The target is 1-acyl-sn-glycerol-3-phosphate acyltransferase from a Bacteroidales bacterium.

Target sequence: MLMAPIFGSKFWGYHPPKWWSRLTCWLALCRIKTRGHEHLDPKQSYVFVANHQGAFDIFLVYGFLKQTVVWMQKQSLRKIPFVGYASEKAGHVFVDNSSVTSRATTIENAKKKISKGVSMVIFPEGARTRTGKMGRFKRGAFYLAKDMELPIVPLTINGPFDVLKRNTLKLKPGQKMELVIHPPIATKNLTQTEMEKLMDHARDIIHSELWEKYK

Starting minibinder: MSWDDLSESEKRIALMLAPFVYFIARGIPPSGPDIQMLFYFLAVLTGDDELERALFSGDDELDRKYR

Predicted structure:
């Protein structure tokens, strides 16, 4: 394959998730627009919160967000052969469903993985939308950002809902997709009441840039 | 079974997976993130919602920590 020799193993060895994601979008003939990159400082770590539309959300974020990102994963994933090992090597943050593991342990694990320029992405809806409409946001991502003293960056994702349906090989090519990066919102020194207002504000920001068919 | 028997969507999905096959065949080991992306893609294609959520959506557990 001519493309692989041109880019070589050095290219694939340094940033495979980014280039793999871009290739995947290109093979699906996705028409991609991004905006708001100017809001981000490459030296700053952020907590990105995004609506979750479909499978291609992951490819859109990895391929077109310039920050190095890690994800929040369920601890039970570590029991699955190869997948748990791969998650550790990728530097992702694990969280468990046990009431025994403290909040402080969760924050400490996150801090070990988040450093200058490495950011975290969370989908506060908890699952991909089934309707195309944005669901309710859970609070965990926002309080984690506050406890880590990291700014929250809302992301609006448009398009992936229409690219690949659940439980199927029926890829719909040529779909438009958009990633909108909103200005960072400070979380340091906020009260409980101010954090709840921030959560509502972030949801409204994301919703405001959804395409009409997703509202 | 031949390439021409695949639907257009199946052909595109096969091409999306082809770099893994190519680099493995050339002796270039996949990275941890590459393996994760492969399993993510497989979870989506097979409808394994539990695996999909486990890979990129730990927010239920996180929300419980803050209740």
């Amino acid at each position: 394959m001519l493309m692989a020799p041109i880019f070589g193993s050095k290219f694939w060895g340094y940033h495979p998730p980014k280039w793999w994601s871009r290739l995947t979008c290109w093979l699906a003939l996705c028409r991609i627009k991004t905006r708001g990159h100017e809001h981000l400082d490459p030296k700053q770590s952020y907590v990105f919160v995004a609506n979750h539309q479909g499978a291609f959300d992951i490819f859109l974020v990895y391929g077109f967000l310039k920050q190095t990102v890690v994800w929040m994963q369920k601890q039970s994933l570590r029991k699955i052969p190869f997948v748990g090992y791969a998650s550790e090597k990728a530097g992702h943050v694990f969280v468990d469903n046990s009431s025994v593991t403290s909040r402080a342990t969760t924050i400490e694990n996150a801090k070990k993985k988040i450093s200058k320029g490495v950011s975290m992405v969370i989908f506060p809806e908890g699952a991909r939308t089934r309707t195309g409409k944005m669901g309710r946001f859970k609070r965990g991502a926002f309080y984690l950002a506050k406890d880590m003293e990291l700014p929250i960056v809302p992301l609006t994702i448009n398009g992936p809902f229409d690219v690949l349906k659940r439980n199927t090989l029926k890829l719909k090519p040529g779909q438009k997709m958009e990633l909108v990066i909103h200005p960072p919102i400070a979380t340091k020194n906020l009260t409980q009441t101010e954090m709840e207002k921030l959560m509502d504000h972030a949801r409204d920001i994301i919703h405001s840039e959804l395409w009409e068919k997703y509202k | 079974m031949s390439w021409d028997d695949l639907s257009e969507s199946e052909k595109r999905i096969a091409l999306m997976l082809a770099p893994f096959v190519y680099f493995i065949a050339r002796g270039i080991p996949p990275s941890g993130p590459d393996i994760q992306m492969l399993f993510y893609f497989l979870a989506v294609l097979t409808g394994d919602d539990e695996l999909e959520r486990a890979l990129f959506s730990g927010d239920d557990e996180l929300d419980r920590k803050y209740r």

Every structure here is computed rather than measured, as is every verdict on whether an edit strengthens, weakens or preserves binding.

The first variant is A54→S, and the predicted call is no difference. This position in the binder's third helix makes a backbone-to-backbone hydrogen bond with the target's K74 and rests against it. Serine keeps that arrangement and also touches target L77. A bond between backbones needs no particular side chain, which may be why the swap is tolerated. The starting design stays.

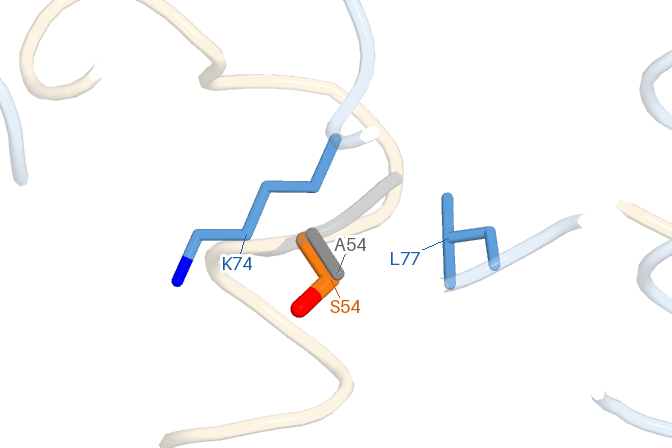
A54→S beside target K74 and L77, with the old side chain in gray, the new one in orange and target residues in blue. Here and below, any dashes link polar atoms that lie close in one sampled model; the discussion ignores those that don't recur across predictions.

Incorporating L15→S + Y22→V is predicted to reduce affinity. Both sit in the binder's first helix, where L15 lies against target L27 and Y22 has no stable partner. The variant cannot be placed reliably on the target. Trading a greasy leucine for a small polar serine is a plausible cause, though the tyrosine may matter too.

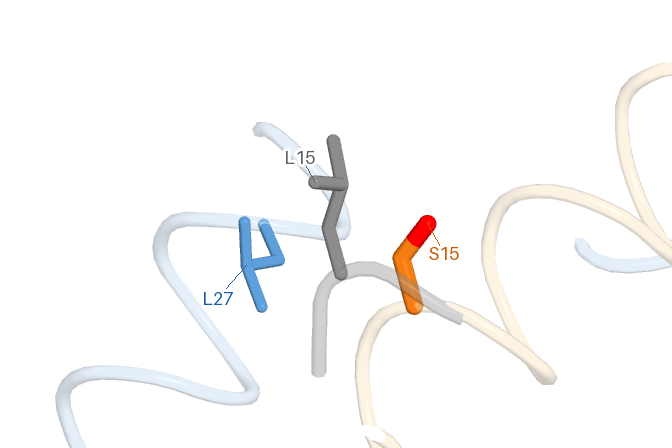
L15→S next to target L27.

Our model suggests that R12→N + L55→I hinders recognition of the target. R12, in the first helix, hydrogen-bonds to the backbone of target L27 and lies along L29, L171 and P173. L55, in the third, leans on target L77. No dependable binding mode emerges. Asparagine may be too short to stand in for arginine, and isoleucine's branching may fit the helix less well.

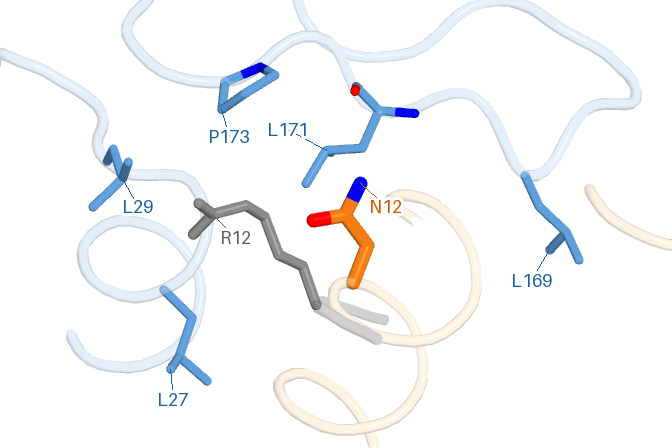
R12→N, laid onto the earlier design's pose, near target L27, L29, L171 and P173.

For E52→S + E61→L, the predicted call is worse. These glutamates, in the binder's third and fourth helices, form salt bridges with target R128 and K74, respectively. Neither replacement can pair with a positive charge, which may explain why the modelled complex becomes uncertain.

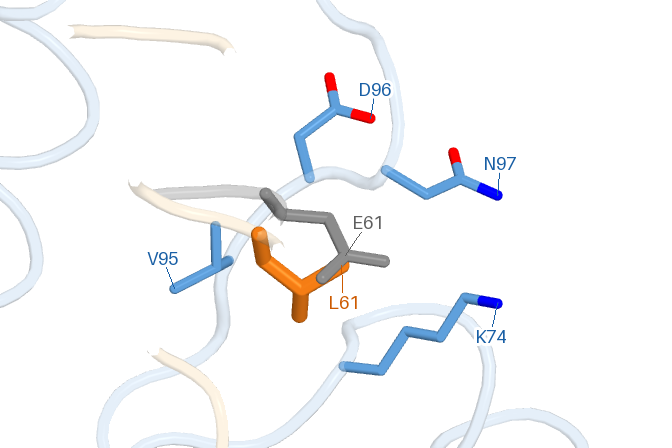
E61→L among target K74, V95, D96 and N97.

Incorporating I28→L + D63→N is expected to lower affinity. I28 is in a binder loop with no lasting target contact. D63, in the fourth helix, sits against target K138 and hydrogen-bonds to the backbone of R139 and G140. The variant finds no convincing placement. A negative charge may suit that spot better than a neutral amide, but the loop edit cannot be ruled out.

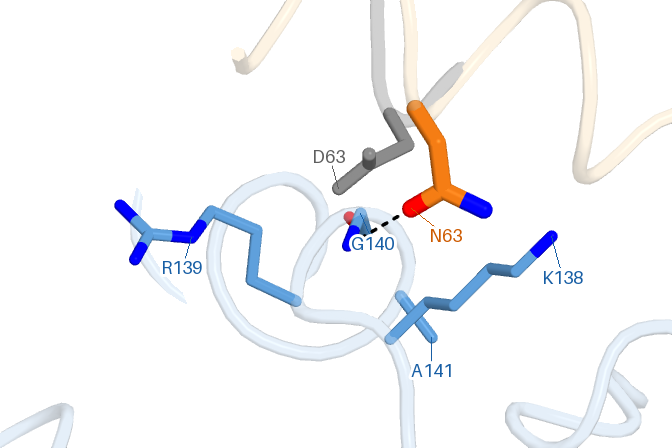
D63→N beside target K138, R139, G140 and A141.

Our model suggests that F56→Y + K65→F enhances recognition. In the binder's third helix, tyrosine keeps the phenylalanine's contacts with target I58 and W71. The bigger rearrangement is in the fourth helix, where K65 gives up a salt bridge to target D96 and hydrogen bonds to the backbone of S98 and T101. The new ring settles against N97, R103, T106 and I107. Burying a ring may be worth more than those polar links, although neither edit is tested alone. Both carry forward in the best design so far.

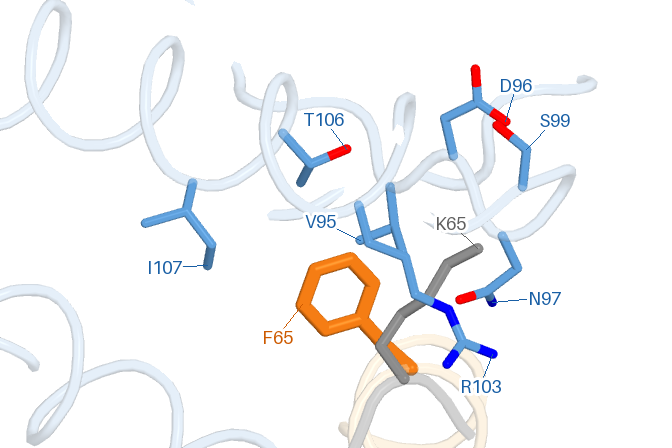
K65→F with target D96, N97, R103, T106 and I107.

With D49→Y + A54→M + E61→D, the computed call is worse. In the third helix, Y49 still touches target R166 but loses the aspartate's salt bridges to it and R130, while M54 extends to target S76 and I80. In the fourth, the shorter D61 pairs with target K74 but loses a side-chain hydrogen bond to N97. The lost polar interactions may outweigh methionine's extra reach, and the edits are dropped.

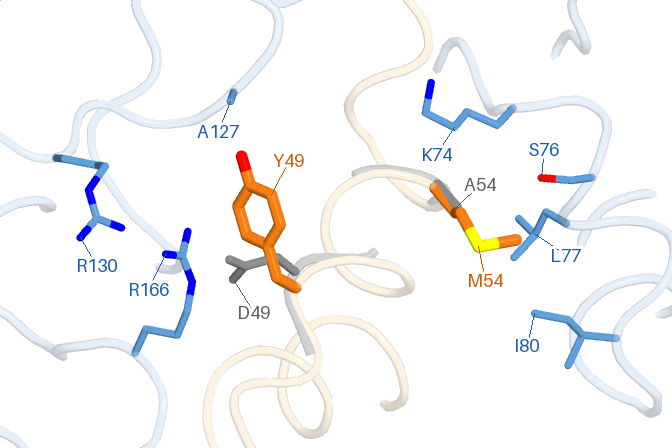
A54→M and D49→Y with target K74, S76, L77, I80, R130 and R166.

Incorporating P33→T is not expected to alter affinity. The proline, in the binder's second helix, touches target P17 and A90. Threonine holds on to P17 and exchanges A90 for Y62. It looks like an even trade, and proline stays for now.

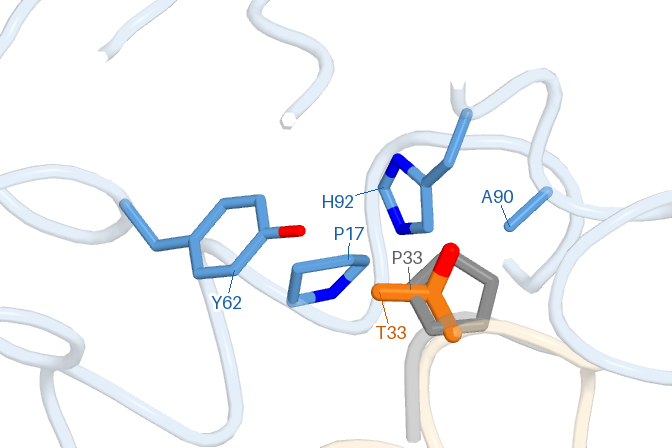
P33→T among target P17, Y62 and A90.

Our model suggests that S57→W + D59→W severely hinders recognition. S57, in the loop before the binder's fourth helix, only grazes target M72. D59, just inside that helix, sits against target P124 and hydrogen-bonds to the backbone of A141. With tryptophans here, no reliable complex is predicted. This stretch runs close to the target's backbone and probably lacks room for so much bulk.

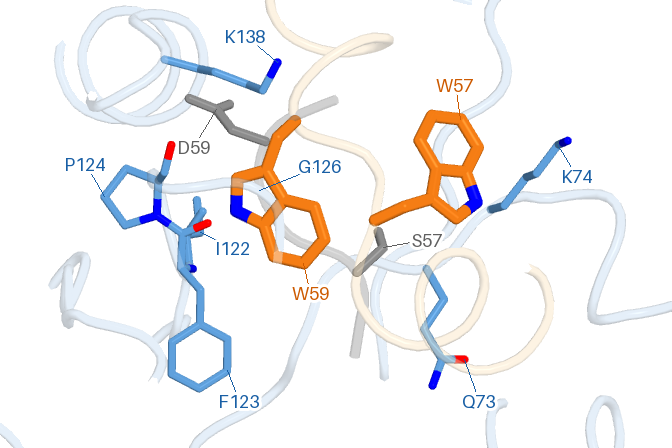
D59→W and S57→W near target Q73, K74, I122, F123 and P124.

For D34→V, the predicted call is better. The aspartate in the binder's second helix rests on target P16, a nonpolar neighbor with nothing to offer a charge. Valine keeps that contact and adds target W20. This edit comes alone, so the credit is its own, and the likely reason is a hydrophobic side chain meeting a hydrophobic patch. V34 joins the best design so far.

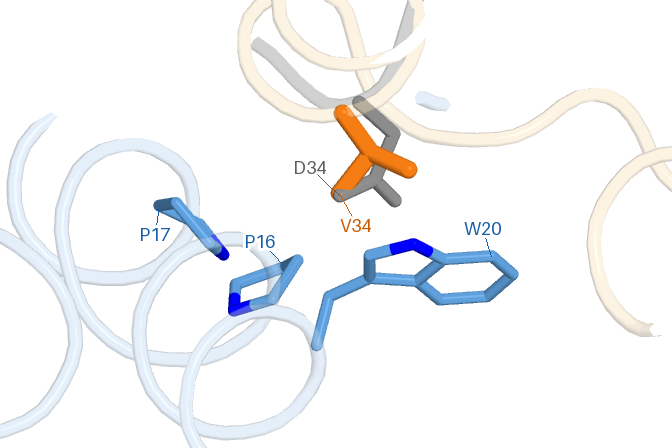
D34→V beside target P16, P17 and W20.

Incorporating Q36→N + F41→W is predicted to boost affinity. Both are in the binder's second helix. Asparagine preserves the glutamine's hydrogen bonds to target Q73, S87 and H92, while giving up one to the V83 backbone and some packing. Tryptophan stays on target F59 and spreads to the target's F56 and L164. The broader ring is an appealing explanation, but the effects cannot be separated. Both edits are kept.

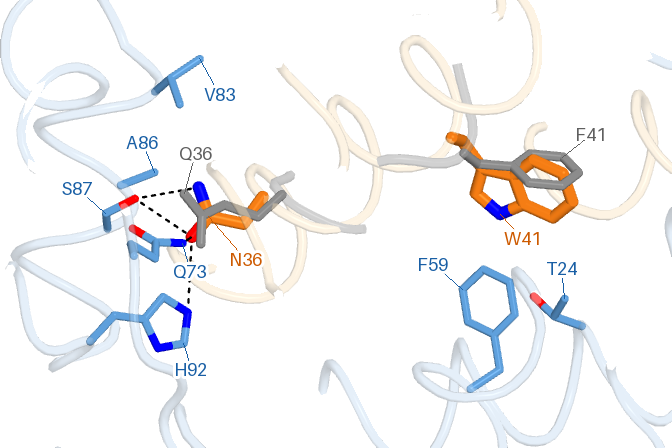
Q36→N and F41→W with target F59, Q73, V83, S87 and H92.

Our model suggests that E10→D + Y56→G weakens recognition. E10, in the first helix, only brushes target L169, and aspartate loses even that. The binder's Y56 lies against target I58 and W71, whereas glycine leaves them and hardly meets H52 and F123. The binder's Y40 also loses its hydrogen bond to the target's A55 backbone. Removing the ring seems the likelier cause, especially as glycine tends to loosen helices.

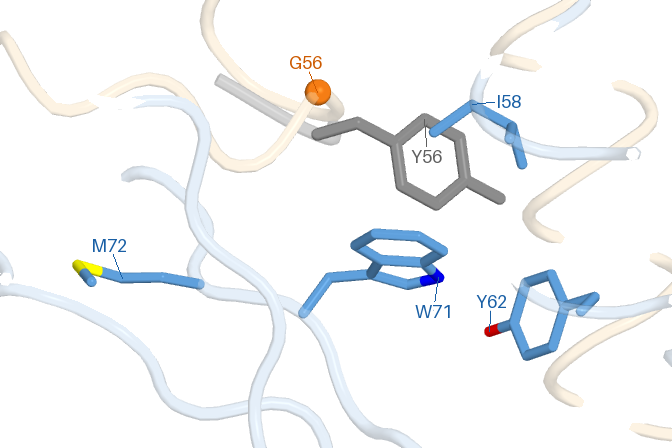
Y56→G near target I58, Y62, W71 and M72.

With V34→L, the computed call is no difference. Leucine covers target P16 and W20 as valine does, though it no longer touches P17. This second-helix position appears to care more about nonpolar character than exact shape. Valine stays.

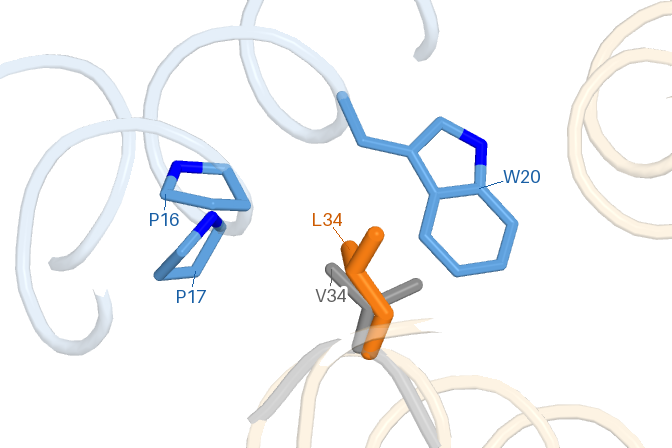
V34→L beside target P16, P17 and W20.

Incorporating F39→L + Y40→N + E52→D is predicted to cut affinity sharply. In the second helix, L39 keeps the phenylalanine's contact with target V83. Y40, however, hydrogen-bonds to the target's A55 backbone and nestles against A55, I58 and F59, and asparagine retains almost none of this. In the third helix, D52 loses the glutamate's salt bridge to target R128 and hydrogen-bonds to H52 instead. The missing tyrosine is the leading suspect, though the salt bridge may contribute.

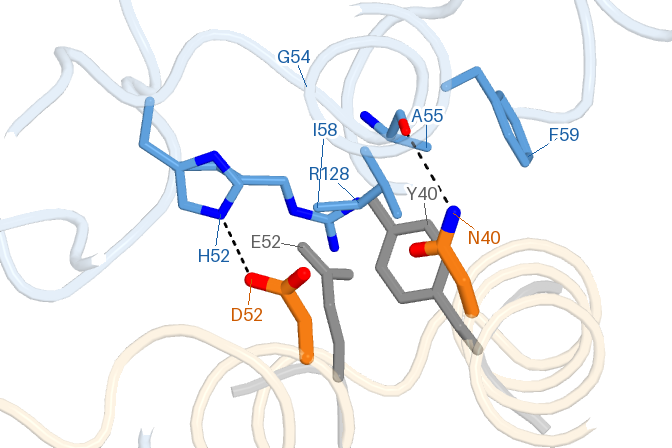
Y40→N and E52→D with target H52, A55, I58, F59 and R128.

Our model suggests that P33→T + L38→A + L51→F improves recognition. In the second helix, T33 again swaps target A90 for Y62, and position 38 only skims target W20 before and after. In the third, phenylalanine makes firm contact with target L77, which leucine hardly reaches. Since P33→T alone was neutral in an earlier design, the larger ring is a reasonable guess for the gain, but A38 or the combination could be responsible. All three enter the best design so far.

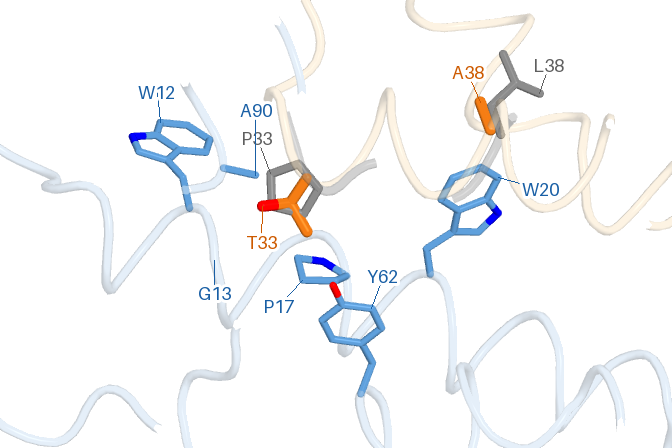
P33→T and L38→A near target W12, P17, W20, Y62 and A90.

For S9→R + F65→L + Y66→G, the predicted call is far worse. S9, in the first helix, touches target K170 and L171 and hydrogen-bonds to the L171 backbone, while arginine meets only L169. In the fourth helix, L65 loses the phenylalanine's hold on target N97 and I107. G66 gives up all of the tyrosine's contacts, with target G140, Y143, L144 and D147, including a hydrogen bond to D147. Weakening both ends of the binder at once probably accounts for the size of the drop.

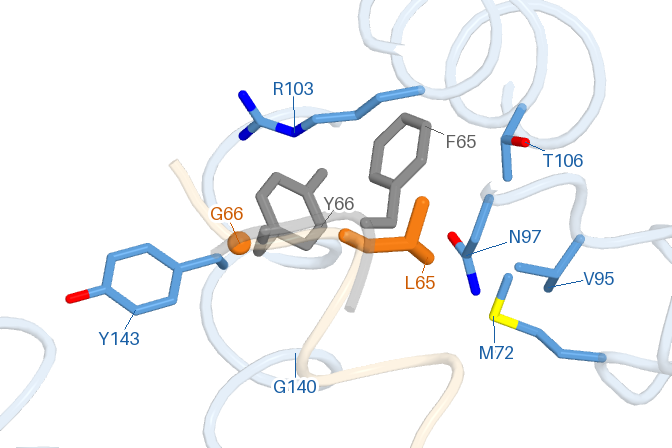
F65→L and Y66→G with target V95, N97, R103, T106, G140 and Y143.

Incorporating M16→I + V34→L is expected to leave affinity unchanged. In the first helix, isoleucine keeps the methionine's contacts with target T24 and L27 but lets go of the target's A28, F56 and L171. L34 again lies on target P16 and W20. The contacts don't explain why the shorter reach at position 16 costs so little. Neither edit is adopted.

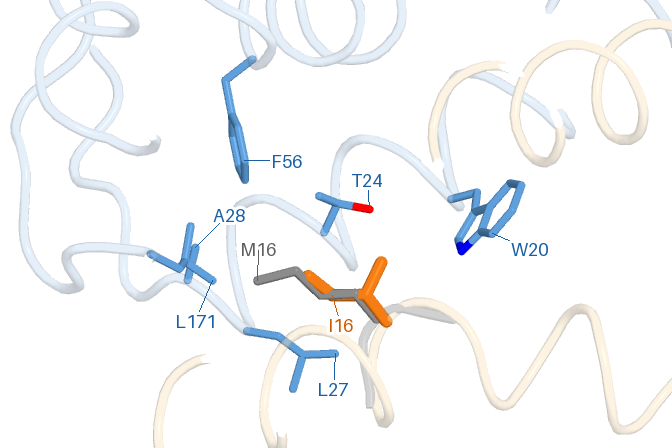
M16→I among target W20, T24, L27, A28, F56 and L171.

Our model suggests that D59→N does not affect recognition. This fourth-helix aspartate touches target I122 and P124 and hydrogen-bonds to the A141 backbone. Asparagine stays against I122 and bonds to the backbone of target F123 instead. A small polar side chain seems to be enough here, charged or not, and D59 remains.

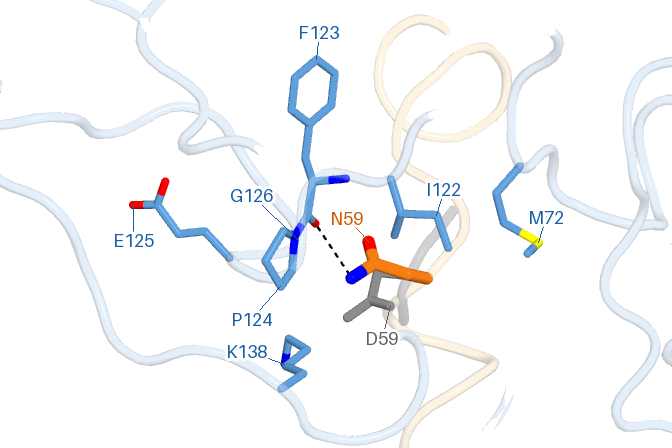
D59→N near target I122, F123 and P124.

The best design overall therefore carries P33→T + D34→V + Q36→N + L38→A + F41→W + L51→F + F56→Y + K65→F. It is predicted to bind far better than the starting design, with a confidently modelled interface.

Final minibinder: MSWDDLSESEKRIALMLAPFVYFIARGIPPSGTVINMAFYWLAVLTGDDEFERALYSGDDELDRFYR

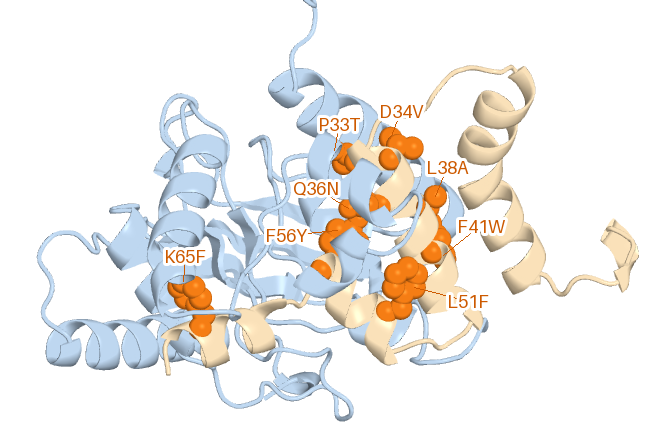
The whole final complex, with the target in pale blue, the binder in pale orange and side chains that differ from the start as orange spheres.

For this target, the predictions favor nonpolar and aromatic side chains along much of the interface. The clearest case is binder position 34, where valine or leucine suits target P16 and W20. Evidence from combined edits also points to rings at binder 40, against target A55, I58 and F59; at 56, against I58 and W71; at 65, against R103, T106 and I107; and at 66, against Y143 and L144. Tryptophan at binder 41, by target F59, and phenylalanine at 51, by target L77, both arrive in improved variants. In the first helix, the predictions support keeping S9, R12 and L15, with methionine or isoleucine at 16.

They also favor retaining polar partners: binder D49 for target R166, E52 for R128, E61 for K74 and N97, D63 near K138, and an amide at 36 for Q73, S87 and H92. Small side chains are safe at binder 54, and either aspartate or asparagine serves at 59. The changes to avoid, going by the predictions, are shrinking the rings at 40, 56, 65 and 66, stripping the acids that face the target's positive charges, and crowding positions 57 and 59 with bulk.